# Mutating an antibody Fv against a PRC-barrel protein

The target was a PRC-barrel domain-containing protein from Halobacteria.

Target sequence: MTTVLASTLSETPVMGADGTEIGTVHNVTMNVETGALRHVLVTPTADTVRGFDRNDDGKIVVPAHCLSDIDDYLIVDRTKRD

Starting Fv, numbered sequentially along each chain: VH: EVQLQQPGPVLVKPGASVRMSCKASGYTFTSGQMNWVKQSHGKSLEWIGIIFTRYREAKYNQKFKGKATLTVDTSSSTAYMELNSLTSEDSAVYYCTRNSYNYYGEVKLDYWGQGTSVTVSS VL: DVVLTQTPLSLPVNIGDQASISCKSTKSLLNFDGNNLLDWYLQKPGQSPQLLIYLASNRYSGVPDRFSGSGSGTDFTLKISRVEAEDLGVYYCFQMAGEHTFGSGTKLEIK

Predicted complex (target, then binder):
Amino acid sequence: MTTVLASTLSETPVMGADGTEIGTVHNVTMNVETGALRHVLVTPTADTVRGFDRNDDGKIVVPAHCLSDIDDYLIVDRTKRD
Amino acid sequence: EVQLQQPGPVLVKPGASVRMSCKASGYTFTSGQMNWVKQSHGKSLEWIGIIFTRYREAKYNQKFKGKATLTVDTSSSTAYMELNSLTSEDSAVYYCTRNSYNYYGEVKLDYWGQGTSVTVSS
Amino acid sequence: DVVLTQTPLSLPVNIGDQASISCKSTKSLLNFDGNNLLDWYLQKPGQSPQLLIYLASNRYSGVPDRFSGSGSGTDFTLKISRVEAEDLGVYYCFQMAGEHTFGSGTKLEIK
């Protein structure tokens, strides 16, 4: 089980498994009862980044189950859905 | 216009390492990613990995973790792949191919190098 | 791993015939934005692979309109309406939905 500080995730590159550039991490959401990561909120790199829900602040909302790698960068599997 | 230039055939000894290049021209190098693909003689294609050229971060096919190392030199618009601990099973043609996407986020591998043939003498 | 199963593995044809190649995936290749992350490539003898169809159905620039791709989710088809000699070679499907994989290939050859 990998543990990271939430503050360390800020500005981490977020890339699609298909080779697209998505953006950088803005923040995360968690289930307060379990502590489980629910979403990663991403600042998009360009106005052309599509296919994701956006919150009121224009951040891309990535469900945690779509993350395939977590390291110095995050990889999003764009075929996974809630 | 877009070109991916790979070196000609190489002969290497078992146990050695080889580093091969893929020099890109005709586009902004960091606007696309670089993939590497292996083709053993008479066999299908195997994806080795992708390197995100802007961030210099690589993701590998699990089979090639520890075998292949992908790097880039953005100042020379060149991608590199190093294969270590070579065996006869590493004898193959290795292609580089760029991952590009358009304004609408449509992804494709539209340009391929001519391939580098690696022969491991064993 | 996502496995792509191509059928047939060998497809003998006469020039002018219609050809149809199937690619089936063990997992859905449909992404969030409605695109199917599956490409089709042709490798002619002695050449690098060349892109024919991207995102299941989009014909790449310069590819003749006799080539068409269809399908969604797990089942995909490449069709050639009238085979020409320049179409001979090995056809591969390729998925980008995770750890990228190629199909095993379909050799299109003269009867």

All structures and binding outcomes here were predictions, unsupported by experimental measurement.

## 1. Positions in CDR-H2, CDR-H3 and CDR-L1

The first variant combined heavy-chain Y55->F and Y104->W with light-chain F32->V. Y55 had rested on target P13, M15 and E21, and Y104 on target R50. F32 had spanned target G51, F52, C66, R78, K80 and R81.

Together, the mutations were predicted to strengthen binding greatly, and the variant became the template. F55 added target T24, while W104 stayed on R50. The smaller V32 kept target G51, F52 and its backbone hydrogen bond with R78, and light-chain L30 gained a backbone bond with target K80. The loop may have settled more closely, but no mutation could be credited individually.

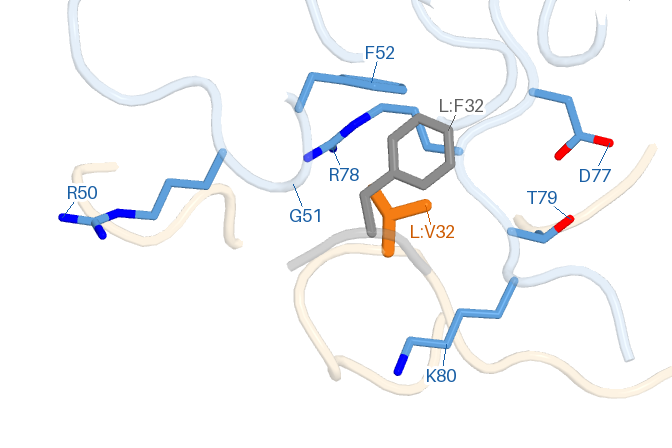
Light-chain F32->V near target G51, F52, R78 and K80, with the old side chain gray, the new one orange and target residues blue. In every panel, a dashed line is a polar contact in that particular model; the text follows the consensus of the predictions, so the two can differ.

## 2. Light-chain position 33

D33->P replaced a CDR-L1 aspartate that formed a salt bridge with target R78, hydrogen-bonded to the G51 backbone and touched R50.

Our model suggested that this severely hindered recognition of the target. P33 touched only G51, and the bond between light-chain L30 and target K80 disappeared. The lost charge pairing was a likely cause, perhaps compounded by proline's rigidity.

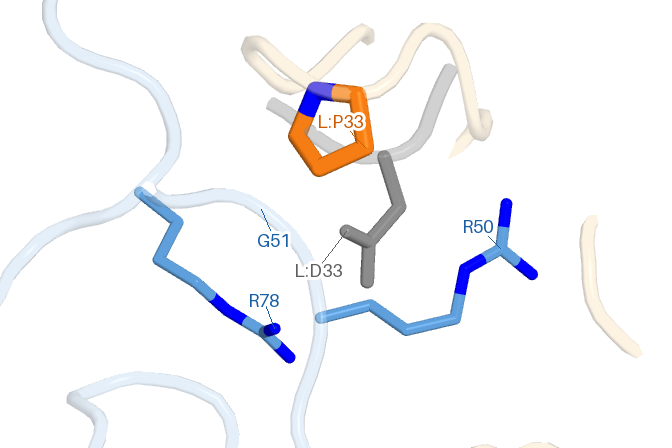
Light-chain D33->P with target R50, G51 and R78.

## 3. Light-chain position 32

V32->T put a hydroxyl in place of a methyl on the side chain that lay against target G51, F52 and R78.

This variant was predicted to bind more loosely than the template. T32 held on to R78 but lost G51 and F52, and light-chain L30 let go of target K80. Since the two side chains are similar in shape, the site appeared to prefer a nonpolar one.

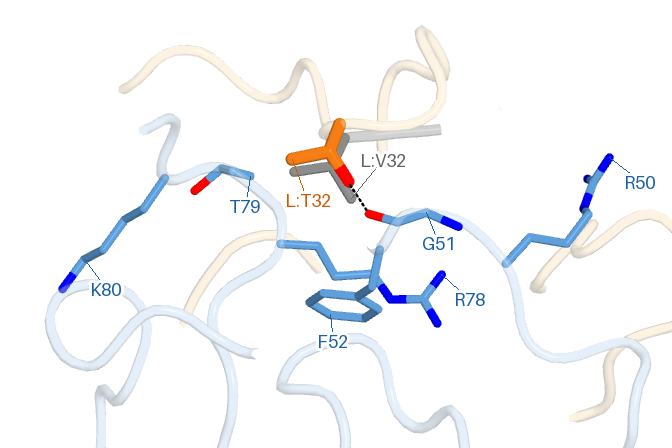
Light-chain V32->T with target G51, F52, R78 and K80.

## 4. Heavy-chain position 55

F55->L removed the CDR-H2 ring that covered target P13, M15, E21 and T24.

Its predicted effect was to reduce binding sharply. L55 kept P13 and M15 and reached target Y73, but left E21 and T24. Heavy-chain Q33 and R54 also lost contacts with E21. A flat ring probably covered this patch better than a branched chain could.

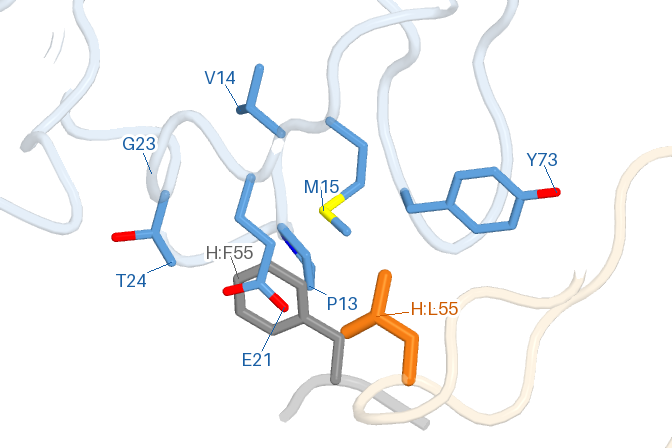
Heavy-chain F55->L with target P13, M15, E21, T24 and Y73.

## 5. Positions in CDR-H2, CDR-L1 and CDR-L3

Heavy-chain E57->D was combined with light-chain V32->T and A97->D. E57 had touched target M15 and Y73, close to the like-charged D72. V32 had met target G51, F52 and R78, while A97 grazed target D77 and T79.

Against the template, this variant lost on predicted binding by a wide margin. No reliable binding pose emerged. V32->T had already been unfavorable alone, and an aspartate near target D77 may have added repulsion.

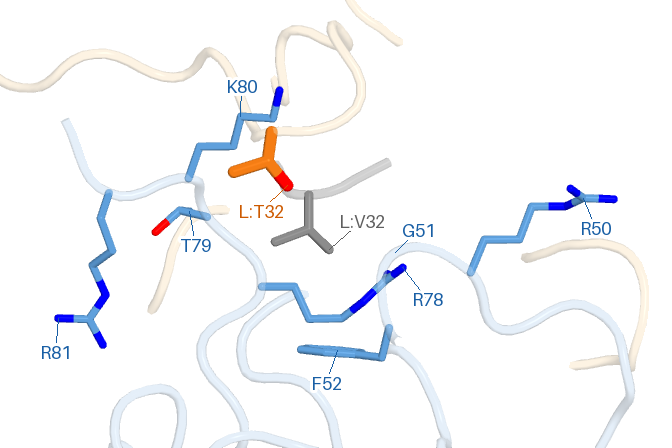
Light-chain V32->T near target G51, F52 and R78, with the variant overlaid on the template's pose.

## 6. Light-chain position 33

D33->Q substituted a longer, neutral amide for the carboxylate that paired with target R78 and bonded to the G51 backbone.

The mutation was predicted to weaken binding greatly. Q33 hydrogen-bonded to R78 and touched G51, but the salt bridge was gone, as was light-chain L30's bond with target K80. Together with the proline result, this suggested that the site needed a negative charge.

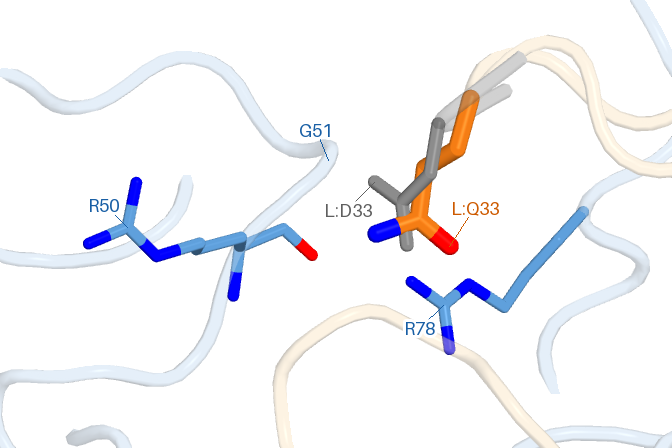
Light-chain D33->Q with target R50, G51 and R78.

## 7. Heavy-chain position 57

E57->K reversed the charge of the CDR-H2 residue that lay on target M15 and Y73, near the acidic D72.

Our model suggested that this enhanced recognition, and the variant became the template. K57 retained M15 and Y73 and formed a salt bridge with D72. Turning repulsion into attraction probably explained the gain.

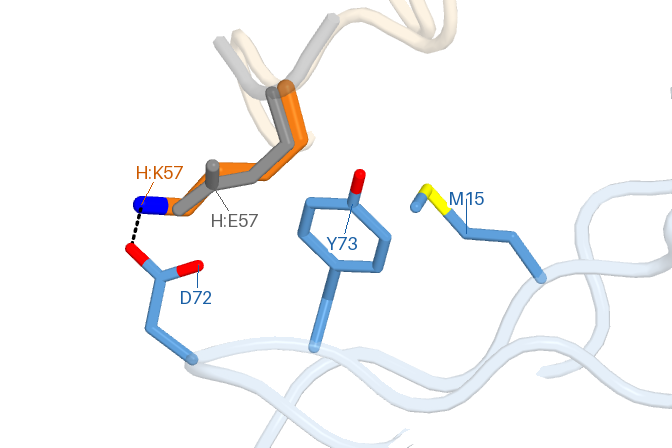
Heavy-chain E57->K with target M15, D72 and Y73.

## 8. Heavy-chain position 55

F55->L was tried on the new template, where the ring covered target P13, M15, E21, G23 and T24.

The variant was expected to bind far more loosely. L55 again traded the E21 side of the patch for target Y73, and heavy-chain K57 lost target M15. The preference for a ring thus seemed to hold with either charge at position 57.

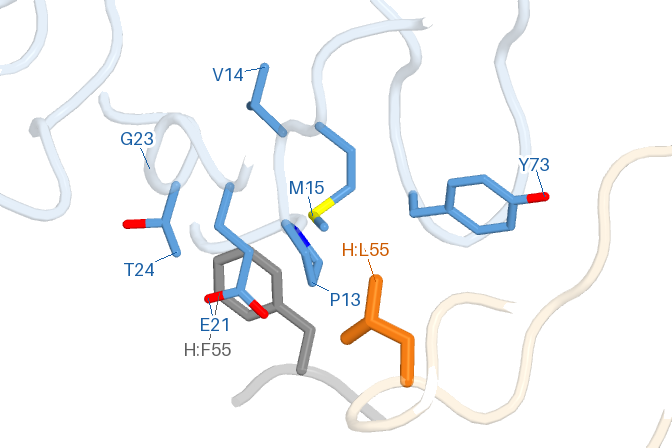
Heavy-chain F55->L with target P13, M15, E21, G23, T24 and Y73.

## 9. Positions in CDR-H2, CDR-L1 and CDR-L3

Heavy-chain K57->Y accompanied light-chain D33->E and A97->Y. K57 and D33 had formed salt bridges with target D72 and R78, respectively, and A97 had brushed target D77 and T79.

What this combination did to predicted binding was reduce it drastically. The complex could not be modelled with confidence. Tyrosine could not supply the charge paired with D72, and the larger light-chain residues may have fitted poorly, but these effects were not separable.

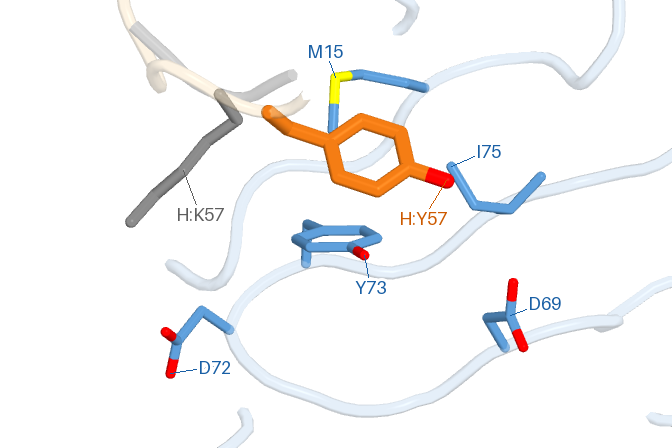
Heavy-chain K57->Y with target M15, D72 and Y73.

## 10. Heavy-chain position 99

N99->D introduced a negative charge in CDR-H3, where asparagine only skimmed target D18 and G19.

Against the template, the variant lost on computed binding. D99 made the same faint contacts, so the penalty may have come from repulsion by target D18, which needs no direct touch.

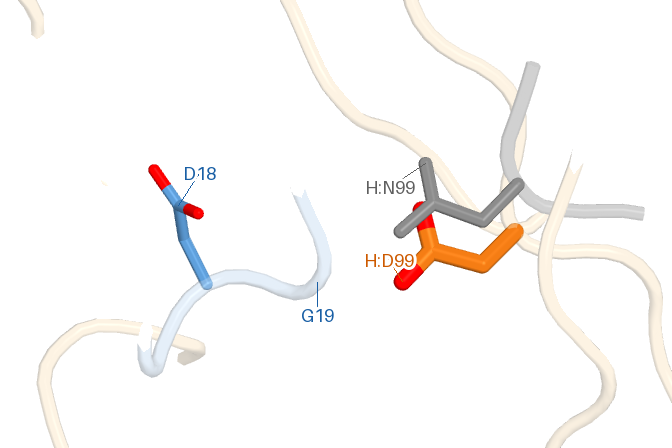
Heavy-chain N99->D with target D18 and G19.

## 11. Heavy-chain positions 50, 101 and 105

This variant combined I50->Y, Y101->N and G105->A. I50 had grazed target G19, Y101 had hydrogen-bonded to target T48 and leaned on V49, and G105 had made no consistent contact.

The mutations were predicted to weaken binding greatly, and no dependable pose was found. Loss of the Y101 ring, crowding at position 50 or a stiffer CDR-H3 could each have contributed.

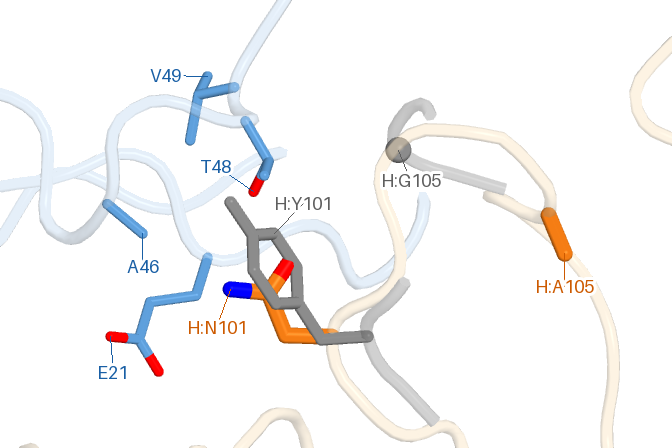
Heavy-chain Y101->N and G105->A near target E21, T48 and V49, with the variant overlaid on the template's pose.

## 12. Heavy-chain positions 54, 55 and 101

R54->I, F55->M and Y101->K were made together. R54 had formed a salt bridge with target E21 and touched T45. F55 had covered the target's P13 and M15 patch, and Y101 had engaged target T48 and V49.

Our model suggested that recognition suffered badly. I54 touched E21 without a salt bridge, M55 lost G23 and T24, and K101 found no steady partner. Any of these losses might have mattered.

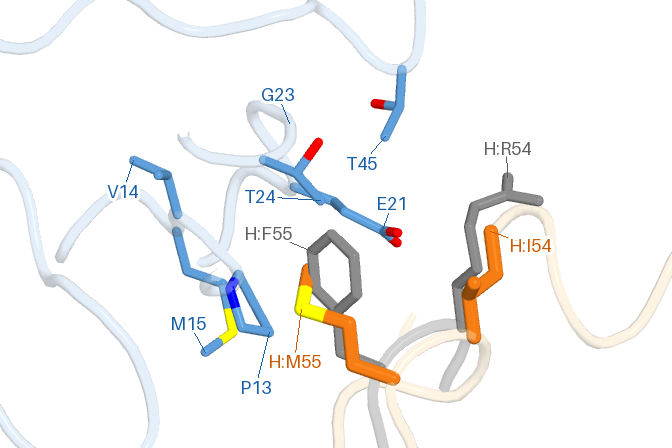
Heavy-chain F55->M and R54->I with target P13, M15, E21, T24 and T45.

## 13. Light-chain position 97

A97->G removed a CDR-L3 methyl group that lay just within reach of target D77 and T79.

The variant was predicted to bind more loosely than the template. G97 remained a marginal contact, while heavy-chain contacts were both gained and lost. These shifts offered no clear explanation, although glycine may have made the loop more flexible.

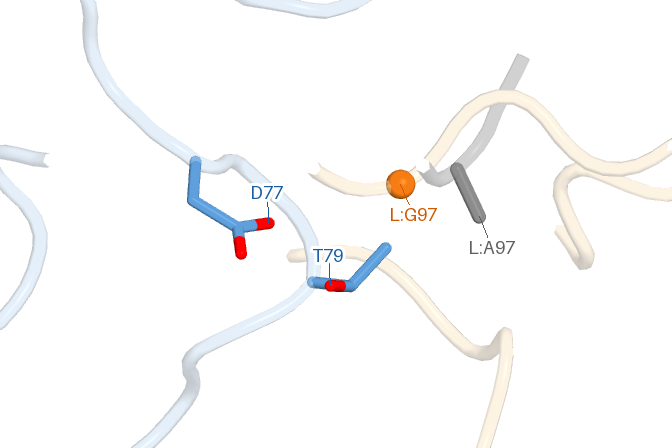
Light-chain A97->G with target D77 and T79.

## 14. Heavy-chain position 107

V107->A shortened a CDR-H3 side chain that only brushed target D18 and T20.

Its predicted effect was a large reduction in binding. A107 brushed the same residues, so the contacts did not account for the result. Valine may instead have supported the loop's shape.

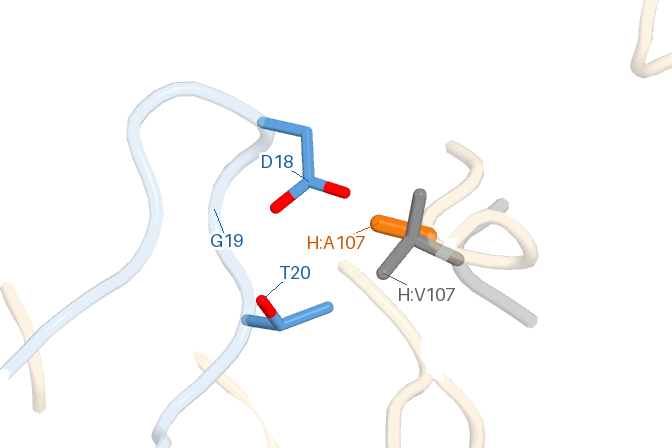
Heavy-chain V107->A with target D18, G19 and T20.

## 15. Heavy-chain position 99

N99->L placed a hydrophobic side chain where asparagine had skimmed target D18 and G19.

Against the template, this variant won on predicted binding, and it was kept. L99 sat against G19. Elsewhere, heavy-chain Y101 reached target D47, and light-chain K27 and D33 gained salt bridges with target D77 and R50, respectively. Leucine probably filled the space beside the glycine without bringing a negative charge near D18.

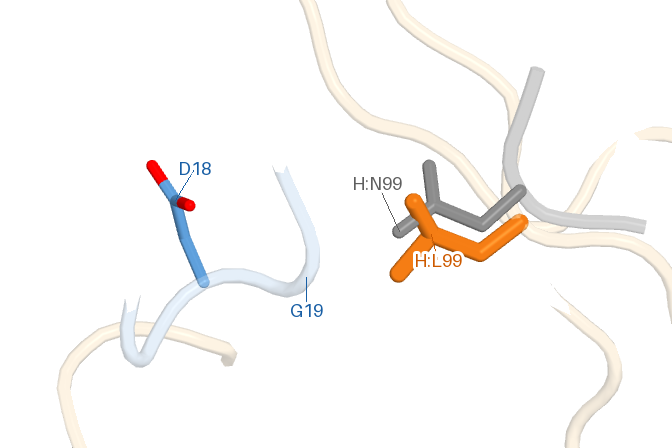
Heavy-chain N99->L with target D18 and G19.

## The resulting design

The best design carried heavy-chain Y55->F, E57->K, N99->L and Y104->W, plus light-chain F32->V. It had a confidently modelled interface and was predicted to bind far better than the starting Fv.

Final sequence: VH: EVQLQQPGPVLVKPGASVRMSCKASGYTFTSGQMNWVKQSHGKSLEWIGIIFTRFRKAKYNQKFKGKATLTVDTSSSTAYMELNSLTSEDSAVYYCTRLSYNYWGEVKLDYWGQGTSVTVSS VL: DVVLTQTPLSLPVNIGDQASISCKSTKSLLNVDGNNLLDWYLQKPGQSPQLLIYLASNRYSGVPDRFSGSGSGTDFTLKISRVEAEDLGVYYCFQMAGEHTFGSGTKLEIK

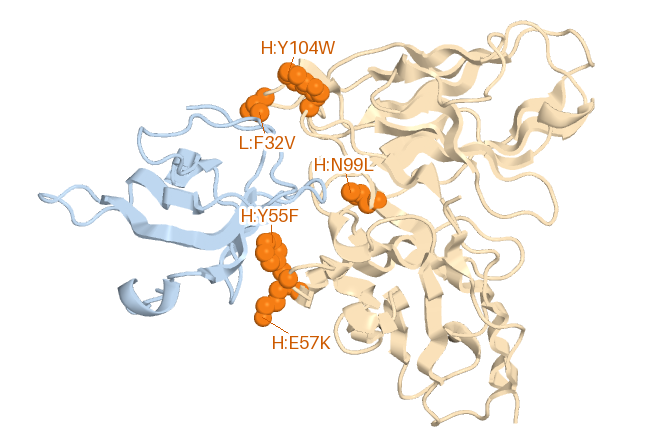
The final complex, with the target pale blue, the binder pale orange and the mutated side chains as orange spheres.

## What the predictions favored

In the heavy chain, the predictions favored an aromatic ring at position 55 over target P13 and M15, lysine at 57 opposite target D72, and leucine at 99 against target G19. Heavy-chain R54 paired with target E21, while Y101 and W104 lay along the target's D47 to R50 loop, though none of these was tested alone.

In the light chain, they favored aspartate at 33 beside target R50 and R78, and the nonpolar valine over threonine at 32.

They argued against acidic residues near target D18 or D72, leucine at heavy-chain 55, and neutralizing light-chain D33. Trimming heavy-chain V107 or light-chain A97 was also predicted to be costly, even though both had little contact with the target.